# Reshaping a minibinder for AlpA

The target is AlpA, a predicted DNA-binding transcriptional regulator from bacteria.

Target sequence: MKTNQAVNDLSSEKLLPLDEVERRTGFKSSFIYKQIKNKAFPPPVKIGSSSRWRESEIQSWIGAQIKRLAAASEQTEKSHQNAGGL

Starting binder: DSSSEEATKRMLRFFEKVLKKQEKKLKGLKGPKAKYLKKKIRKNKKEVKRIMKSAGGKNEEIRQEERNKLFGNVVELNDEVEEFMKKKKKKQ

The two are predicted to dock like this:
Amino acid sequence: MKTNQAVNDLSSEKLLPLDEVERRTGFKSSFIYKQIKNKAFPPPVKIGSSSRWRESEIQSWIGAQIKRLAAASEQTEKSHQNAGGL
Amino acid sequence: DSSSEEATKRMLRFFEKVLKKQEKKLKGLKGPKAKYLKKKIRKNKKEVKRIMKSAGGKNEEIRQEERNKLFGNVVELNDEVEEFMKKKKKKQ
Repeated sequence: MKTNQAVNDLSSEKLLPLDEVERRTGFKSSFIYKQIKNKAFPPPVKIGSSSRWRESEIQSWIGAQIKRLAAASEQTEKSHQNAGGL
Repeated sequence: DSSSEEATKRMLRFFEKVLKKQEKKLKGLKGPKAKYLKKKIRKNKKEVKRIMKSAGGKNEEIRQEERNKLFGNVVELNDEVEEFMKKKKKKQ
């Protein structure tokens, strides 16, 4: 039971510092923490006294925002935040 | 990389659509907050056009950075517009 969920926190997951989260989302930290308080942004993981974010959670959140913004548009056929993965 | 450039242009057009919709929601509304939001939207529409005109000669990292900046602005504006419209509904 415990083997697969605990492993998801491991070294294969890229952990982003706050400034990288700011860079990827285009937000300032004040807005990020506002969204966390509203339960609308992934909370950080604590590593000692440092706060870090899972890259997969940040990228998933970005995709979710694109879908929310696309309510009047048909941009959902490709989410395209990963188009640079070539 | 032409496929990445096309993806960037598609995303920029998407942002432009979102910005126009936000602007439309504010049409006819008055006051300093509405004026501030309309000005912020117009600034970002100009930025979309500027980036789109210069997209062909840039490397992927610069294009990604510009998309990220616009993304954050558009999401924040959407939240601010929704908050403003919510307060209008509360007043009946």

All structures and binding effects here, however plausible, are computed rather than measured.

## The helical face around AlpA's Leu69

The first step applies S3Y+K21L+N78M to the starting binder, our template until a better design replaces it. Binder Ser3 has no lasting contact, Lys21 rests on target Ala72, and Asn78 on target Leu69. The variant is a poorer predicted binder and is dropped. Leu21 and Met78 keep those partners, and Met78 adds target Arg68. Elsewhere the packing shifts: binder Phe15 and Phe71 gain target Leu69, while binder Phe14 loses both it and target Ile66. This rearrangement may cost more than it returns.

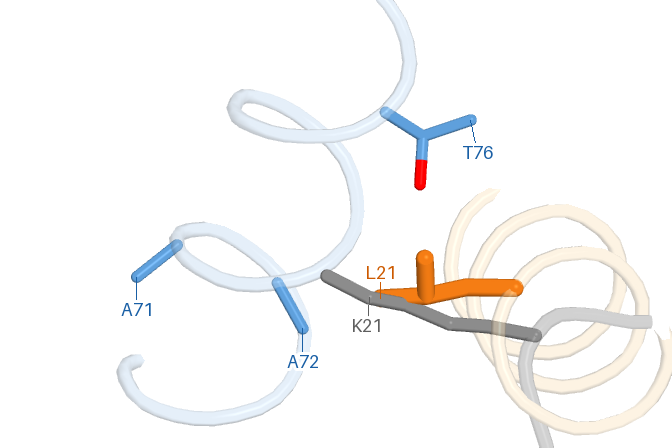
K21L beside target Ala71, Ala72 and Thr76, with the old side chain gray, the new one orange and target residues blue. Only one of the repeated predictions is pictured each time, with dashes for its possible hydrogen bonds; some don't hold up in repeat predictions, and the text doesn't count them.

F14W+F71M changes two aromatic residues. Binder Phe14 covers target Ile66, Leu69 and Ala70, while Phe71 sits among target Thr25, Trp61, Ile62, Gln65 and Ile66. The pair is predicted to destabilize the complex greatly, and no reliable binding arrangement emerges. A bulkier ring and a flexible chain may fit this largely hydrophobic surface badly, though their effects cannot be separated here.

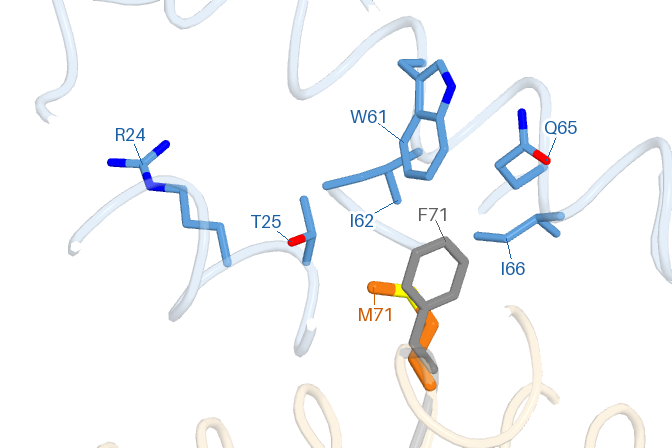
F71M, overlaid on the template's pose, with target Arg24, Thr25, Trp61, Ile62, Gln65 and Ile66.

## Around AlpA's Gly26, Phe27 and Phe31

In R10E+D79R, binder Arg10 has no regular partner, and Asp79 only grazes target Phe31, Gln35 and Arg68. The result is a poorer predicted binder. Glu10 stays unengaged, while Arg79 hydrogen-bonds to target Gln35 and Gln65 but lies near the positive Arg68. Repulsion plausibly outweighs the new bonds.

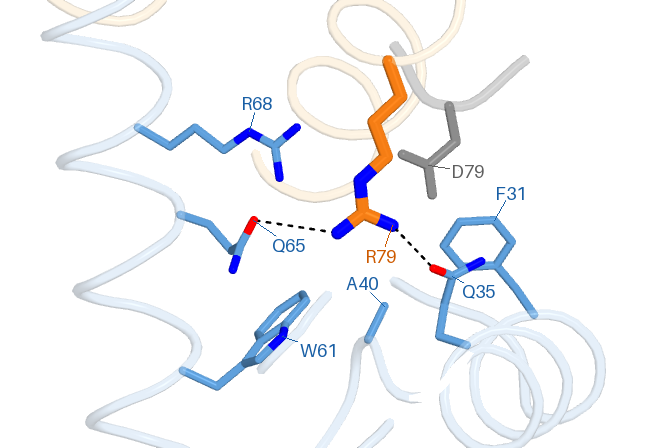
D79R with target Phe31, Gln35, Gln65 and Arg68.

R10Y+V75A revisits the unengaged Arg10 and shortens binder Val75, which leans on target Phe27. A large destabilization is predicted, and the binder can no longer be placed with confidence. Removing valine's branches could leave a gap beside the target's ring, although Tyr10 may share the blame.

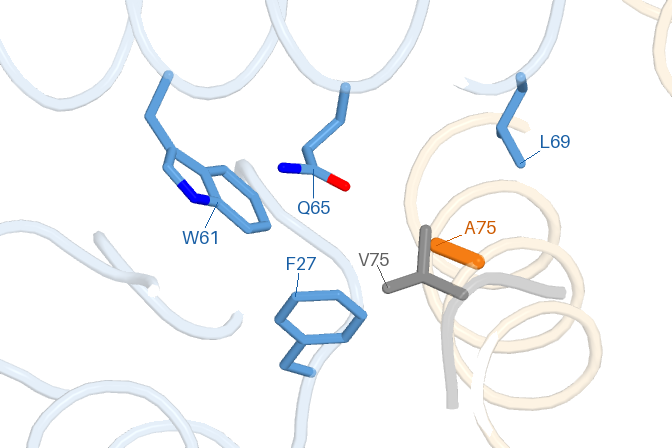
V75A with target Phe27, Trp61, Gln65 and Leu69.

D1E+K69R alters binder Asp1, free at the chain's tip, and Lys69, which brushes target Gly26. Predicted stability is essentially unchanged, so the template stays. Both replacements preserve charge, and neither finds a new partner.

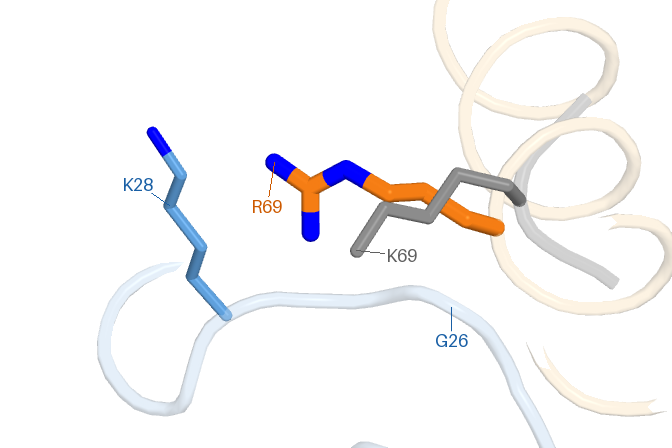
K69R near target Gly26 and Lys28.

K21A+D79I removes two binder charges: Lys21, against target Ala72, and Asp79, at the fringe of target Phe31, Gln35 and Arg68. This step is predicted to stabilize the complex and becomes the template. Ala21 settles against target Ser73, and Ile79 against target Phe31. An uncharged side chain may suit that aromatic neighborhood better than aspartate or arginine, but either replacement could supply the gain.

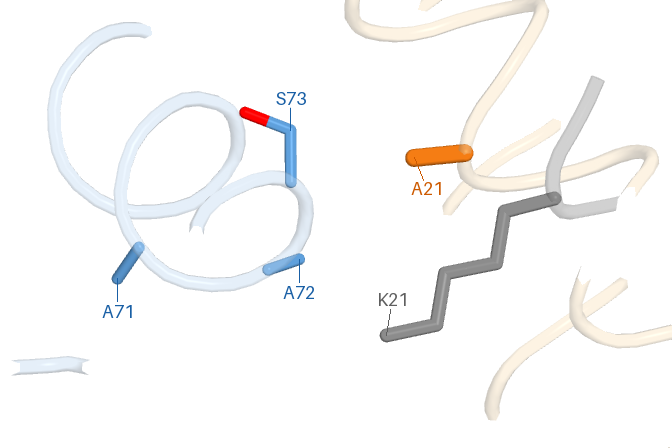
K21A with target Ala71, Ala72 and Ser73.

Next comes P32S+E65L+E76Q. Binder Pro32, in helix 2, and Glu65, in helix 3, lack stable contacts, while Glu76 lies against target Phe31. The variant is a better predicted binder, and all three replacements carry forward. Ser32 remains unengaged, Gln76 keeps its partner, and Leu65 reaches target Arg23. Leucine may cover the hydrocarbon stretch of that arginine, and glutamine may be easier than a charged glutamate to shield from water.

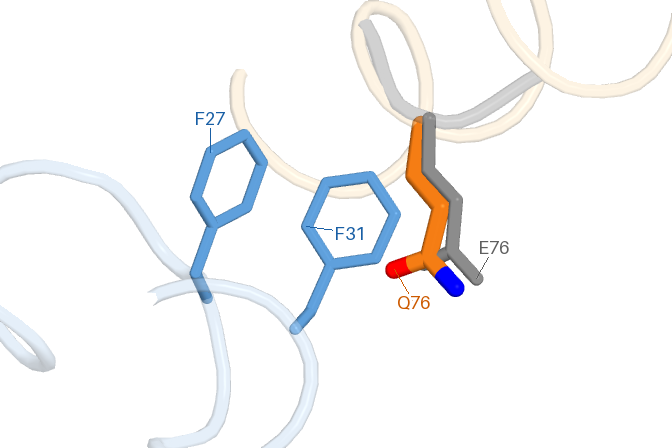
E76Q beside target Phe27 and Phe31.

I62V+I79N replaces binder Ile62, which has no steady partner, and Ile79, which rests on target Phe31. The complex is predicted to be about as stable as before, and neither change is kept. Val62 adds no contact, while Asn79 exchanges the packing for a hydrogen bond to target Arg68, apparently an even trade.

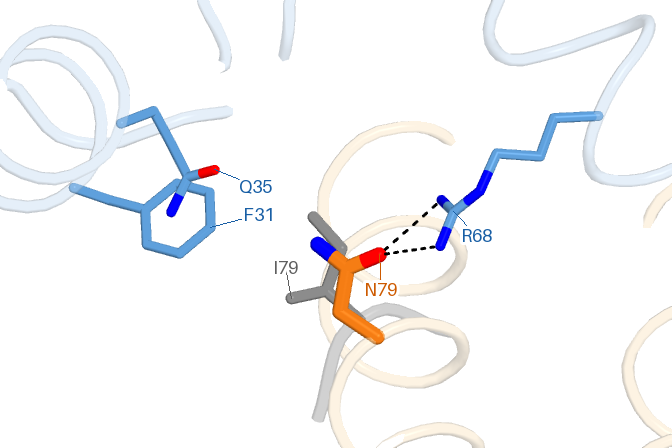
I79N with target Phe31, Gln35 and Arg68.

## The helix 1 edge and the AlpA loop

In K24T+Q76M, binder Lys24 starts against target Thr76, and binder Gln76 against target Phe31. Predicted binding holds level, leaving the template as it is. Thr24 adds target His80 and Met76 adds target Phe27, while binder Val75 loses a contact with target Gln65. The gains and losses may cancel.

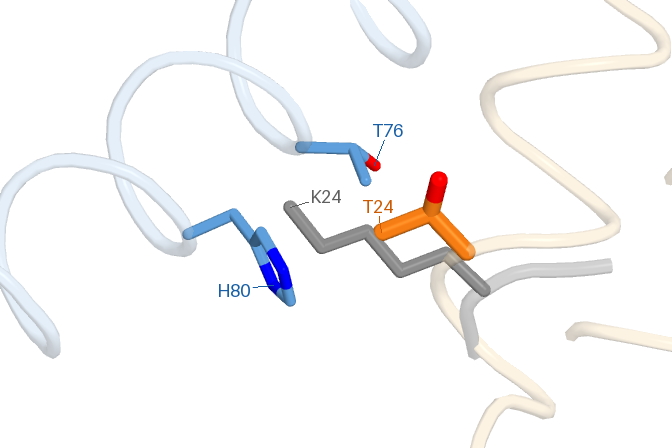
K24T with target Thr76 and His80.

K17S+G72Y+Q76I involves binder Lys17, which skims target Ser73 and Ser79; Gly72, whose backbone hydrogen-bonds to that of target Thr25; and Gln76, on target Phe31. This is a far poorer predicted binder, with no trustworthy pose. Glycine lets backbones approach closely, so a tyrosine there could force them apart, though the step does not isolate it.

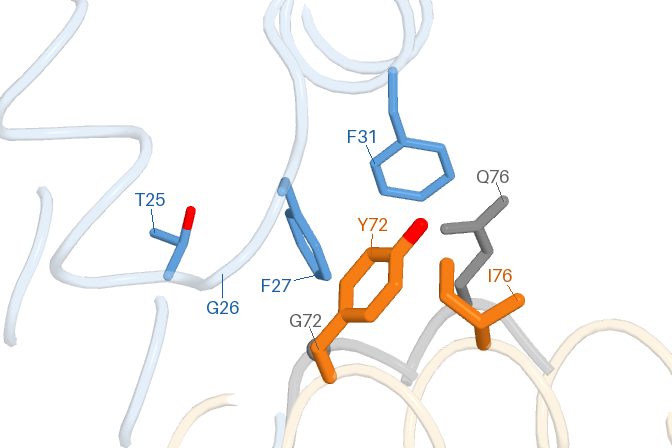
G72Y+Q76I with target Thr25, Gly26, Phe27 and Phe31.

K17R+K25I exchanges two binder lysines, Lys17 glancing off target Ser73 and Ser79, and Lys25 off target Ala72 and Thr76. No appreciable change in stability is predicted, and the template stands. Arg17 and Ile25 only brush target Ser73 and Thr76, respectively, and binder Lys24 slips off the latter. The replaced positions seem too peripheral to matter much.

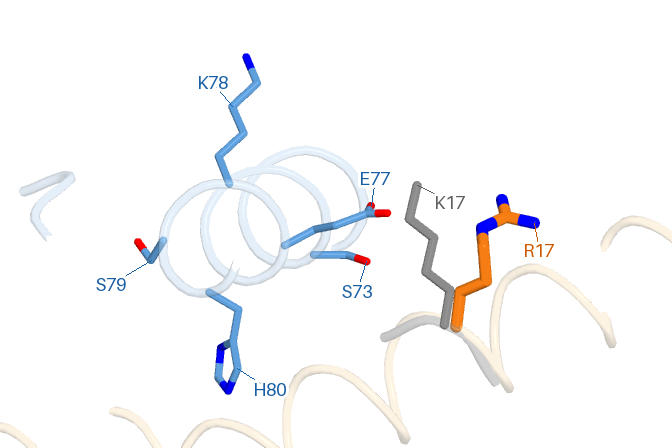
K17R near target Ser73, Glu77, Ser79 and His80.

## The patch around AlpA's Trp61 and Ile62

A21V+F71A enlarges binder Ala21, now touching target Ser73 and Thr76, and removes the Phe71 ring from target Thr25, Trp61, Ile62, Gln65 and Ile66. The step is predicted to destabilize the complex severely. Ala71 holds nothing, Val21 scarcely reaches target Ser73, and binder Lys24, Leu65 and Val74 all lose contacts. Such widespread loosening suggests that the ring helps seat the whole binder, although Val21 may contribute.

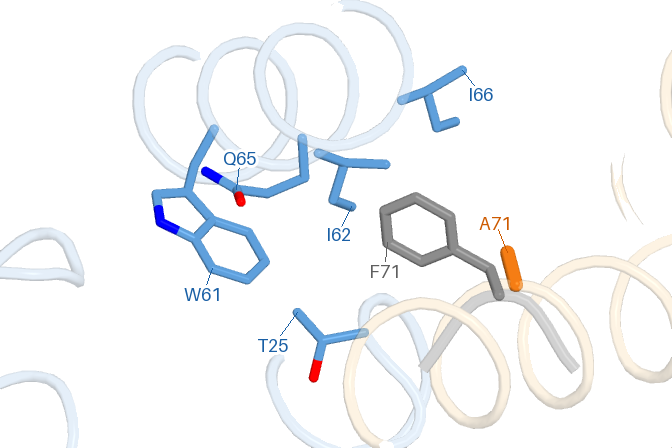
F71A with target Thr25, Trp61, Ile62, Gln65 and Ile66.

K69I+F71M replaces the same ring, along with binder Lys69 at the edge of target Gly26. A poorer predicted binder results. Ile69 remains marginal, and Met71 keeps target Thr25, Ile62 and Ile66 but misses Trp61 and Gln65. Methionine is hydrophobic, yet probably cannot match a broad, rigid aromatic face.

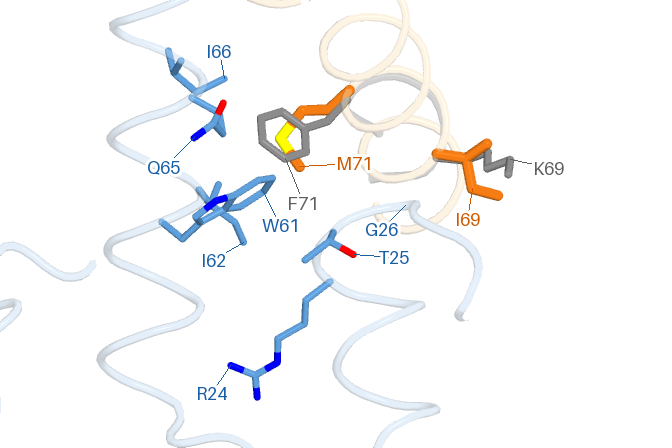
F71M+K69I with target Thr25, Gly26, Trp61, Ile62, Gln65 and Ile66.

K69A+F71M+G72A changes those two positions plus binder Gly72, the backbone partner of target Thr25. The combination is predicted to destabilize the complex. Ala69 still grazes target Gly26, and Met71 retains only target Thr25 and Ile62. Ala72 meets target Gly26 and Phe27, but the backbone hydrogen bond disappears. Even a methyl group may disturb that close approach, though F71M could explain the outcome by itself.

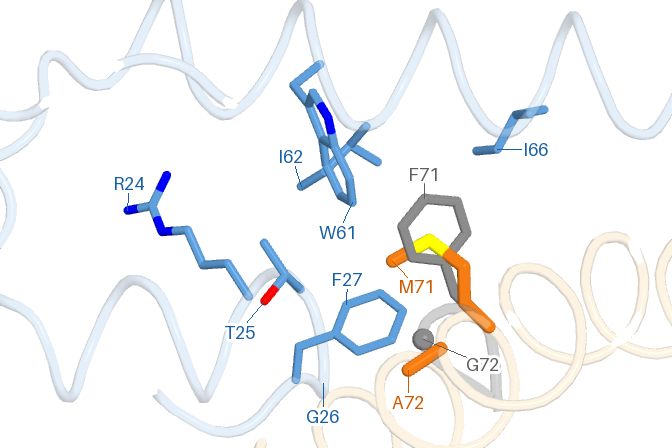
F71M+G72A with target Thr25, Gly26, Phe27, Trp61, Ile62 and Ile66.

## The polar rim

N78Q+I79N acts on binder Asn78, against target Leu69, and Ile79, against target Phe31. The pair is predicted to stabilize the complex and enters the template. Gln78 spans target Arg68 and Leu69, Asn79 hydrogen-bonds to that arginine, and binder Lys24 gains a salt bridge with target Glu77. Since I79N made little difference alongside I62V, glutamine's longer reach is the likelier cause, alone or together with Asn79.

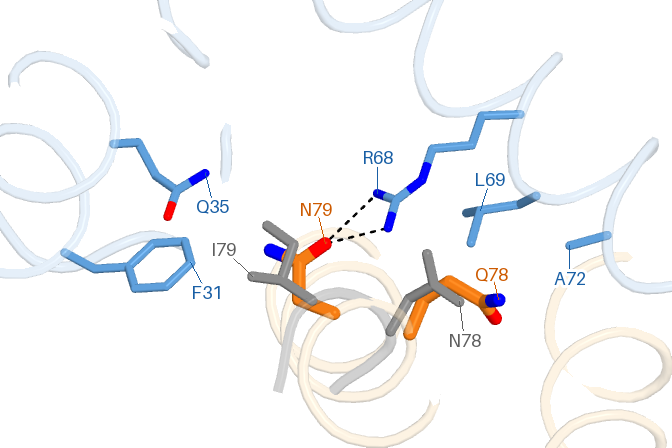
N78Q+I79N with target Phe31, Gln35, Arg68, Leu69 and Ala72.

In F14L+N68Y, binder Phe14 begins on target Ile66, Leu69 and Ala70. Binder Asn68 lies against target Arg23 and Arg24, hydrogen-bonding to the former's backbone. The variant is a poorer predicted binder. Leu14 keeps only target Ala70, and Tyr68 preserves the packing without the hydrogen bond. Binder Lys17 gains target Ser73, but Lys24 loses target Thr76 and Glu77. Reduced hydrophobic coverage and lost polar bonds may both matter.

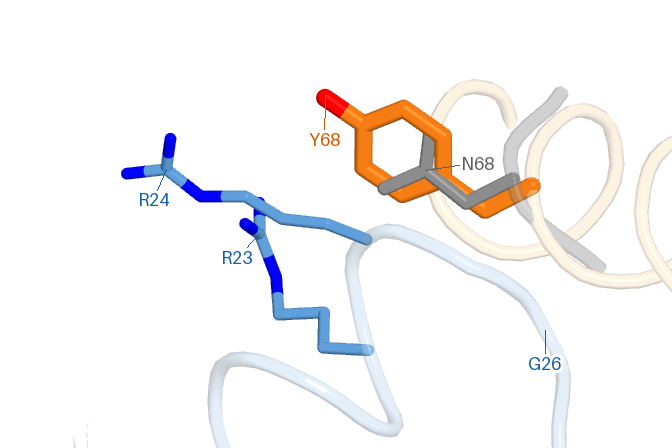
N68Y with target Arg23, Arg24 and Gly26.

N68D+F71Q+E82Q alters binder Asn68, bonded to target Arg23; Phe71, in its hydrophobic patch; and Glu82, which forms a salt bridge with target Arg68. The predicted destabilization is large, leaving no dependable pose to inspect. A polar glutamine in place of the ring is a likely cause, consistent with the other replacements there, but the two charge changes could add to it.

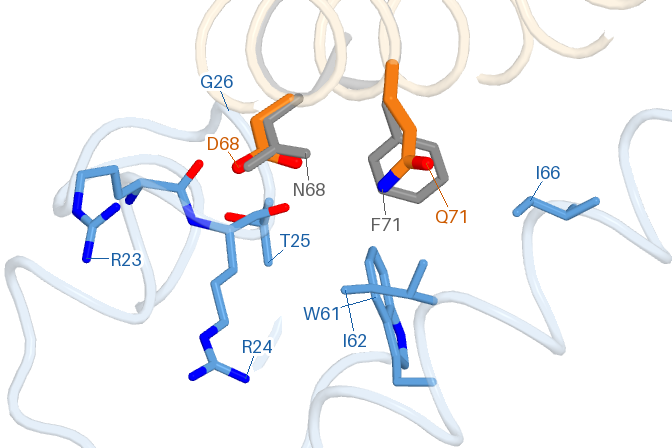
F71Q+N68D, overlaid on the template's pose, with target Arg23, Arg24, Thr25, Trp61, Ile62 and Ile66.

A21V+K24P returns to binder helix 1. Ala21 touches target Ser73 and Thr76, while Lys24 lies along target Thr76 and His80 and pairs with Glu77. This step is predicted to destabilize the complex. Val21 keeps alanine's partners, but Pro24 has none, and binder Lys17 takes over the salt bridge. Proline, which lacks a backbone amide hydrogen, may also strain the helix.

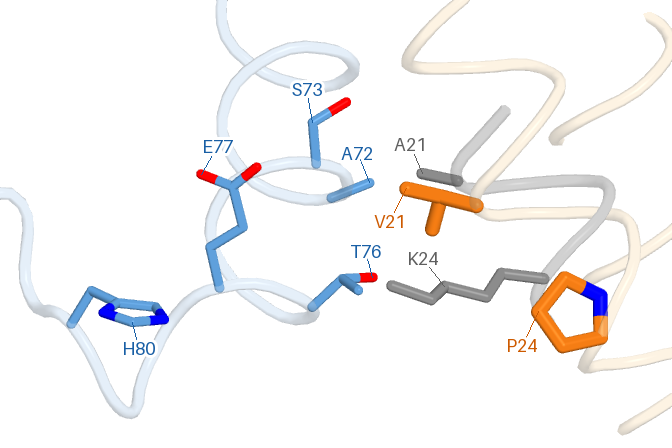
A21V+K24P with target Ala72, Ser73, Thr76, Glu77 and His80.

## The whole interface

The best design carries K21A+P32S+E65L+E76Q+N78Q+D79N. It is a far better predicted binder than the starting sequence, with a confidently modelled interface.

Final binder: DSSSEEATKRMLRFFEKVLKAQEKKLKGLKGSKAKYLKKKIRKNKKEVKRIMKSAGGKNEEIRQLERNKLFGNVVQLQNEVEEFMKKKKKKQ

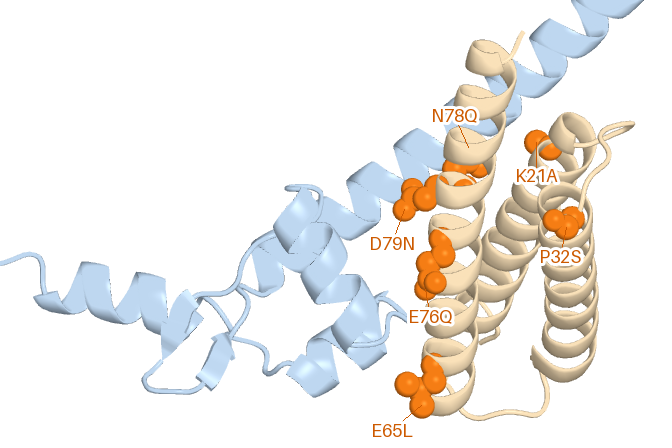
The final complex, with the target pale blue, the binder pale orange and side chains that differ from the start as orange spheres.

The predictions favor keeping the binder's hydrophobic center: Phe71 against target Trp61, Ile62 and Ile66; Phe14, Val18 and Val74 around target Leu69; and Val75 on target Phe27. Beside it, they favor a tiny Gly72 and a small polar Asn68, both hydrogen-bonded to the target's backbone.

At the rim, the favored binder has a small residue at 21, leucine at 65, uncharged side chains at 76 and 79, and glutamine at 78. Its Lys24 and Glu82 complement target Glu77 and Arg68, respectively.

The predictions argue against replacing either central phenylalanine, shrinking Val75, enlarging Gly72, placing proline at binder position 24 or bringing a positive charge near target Arg68. Because every step combines replacements, these single-position preferences remain inferences.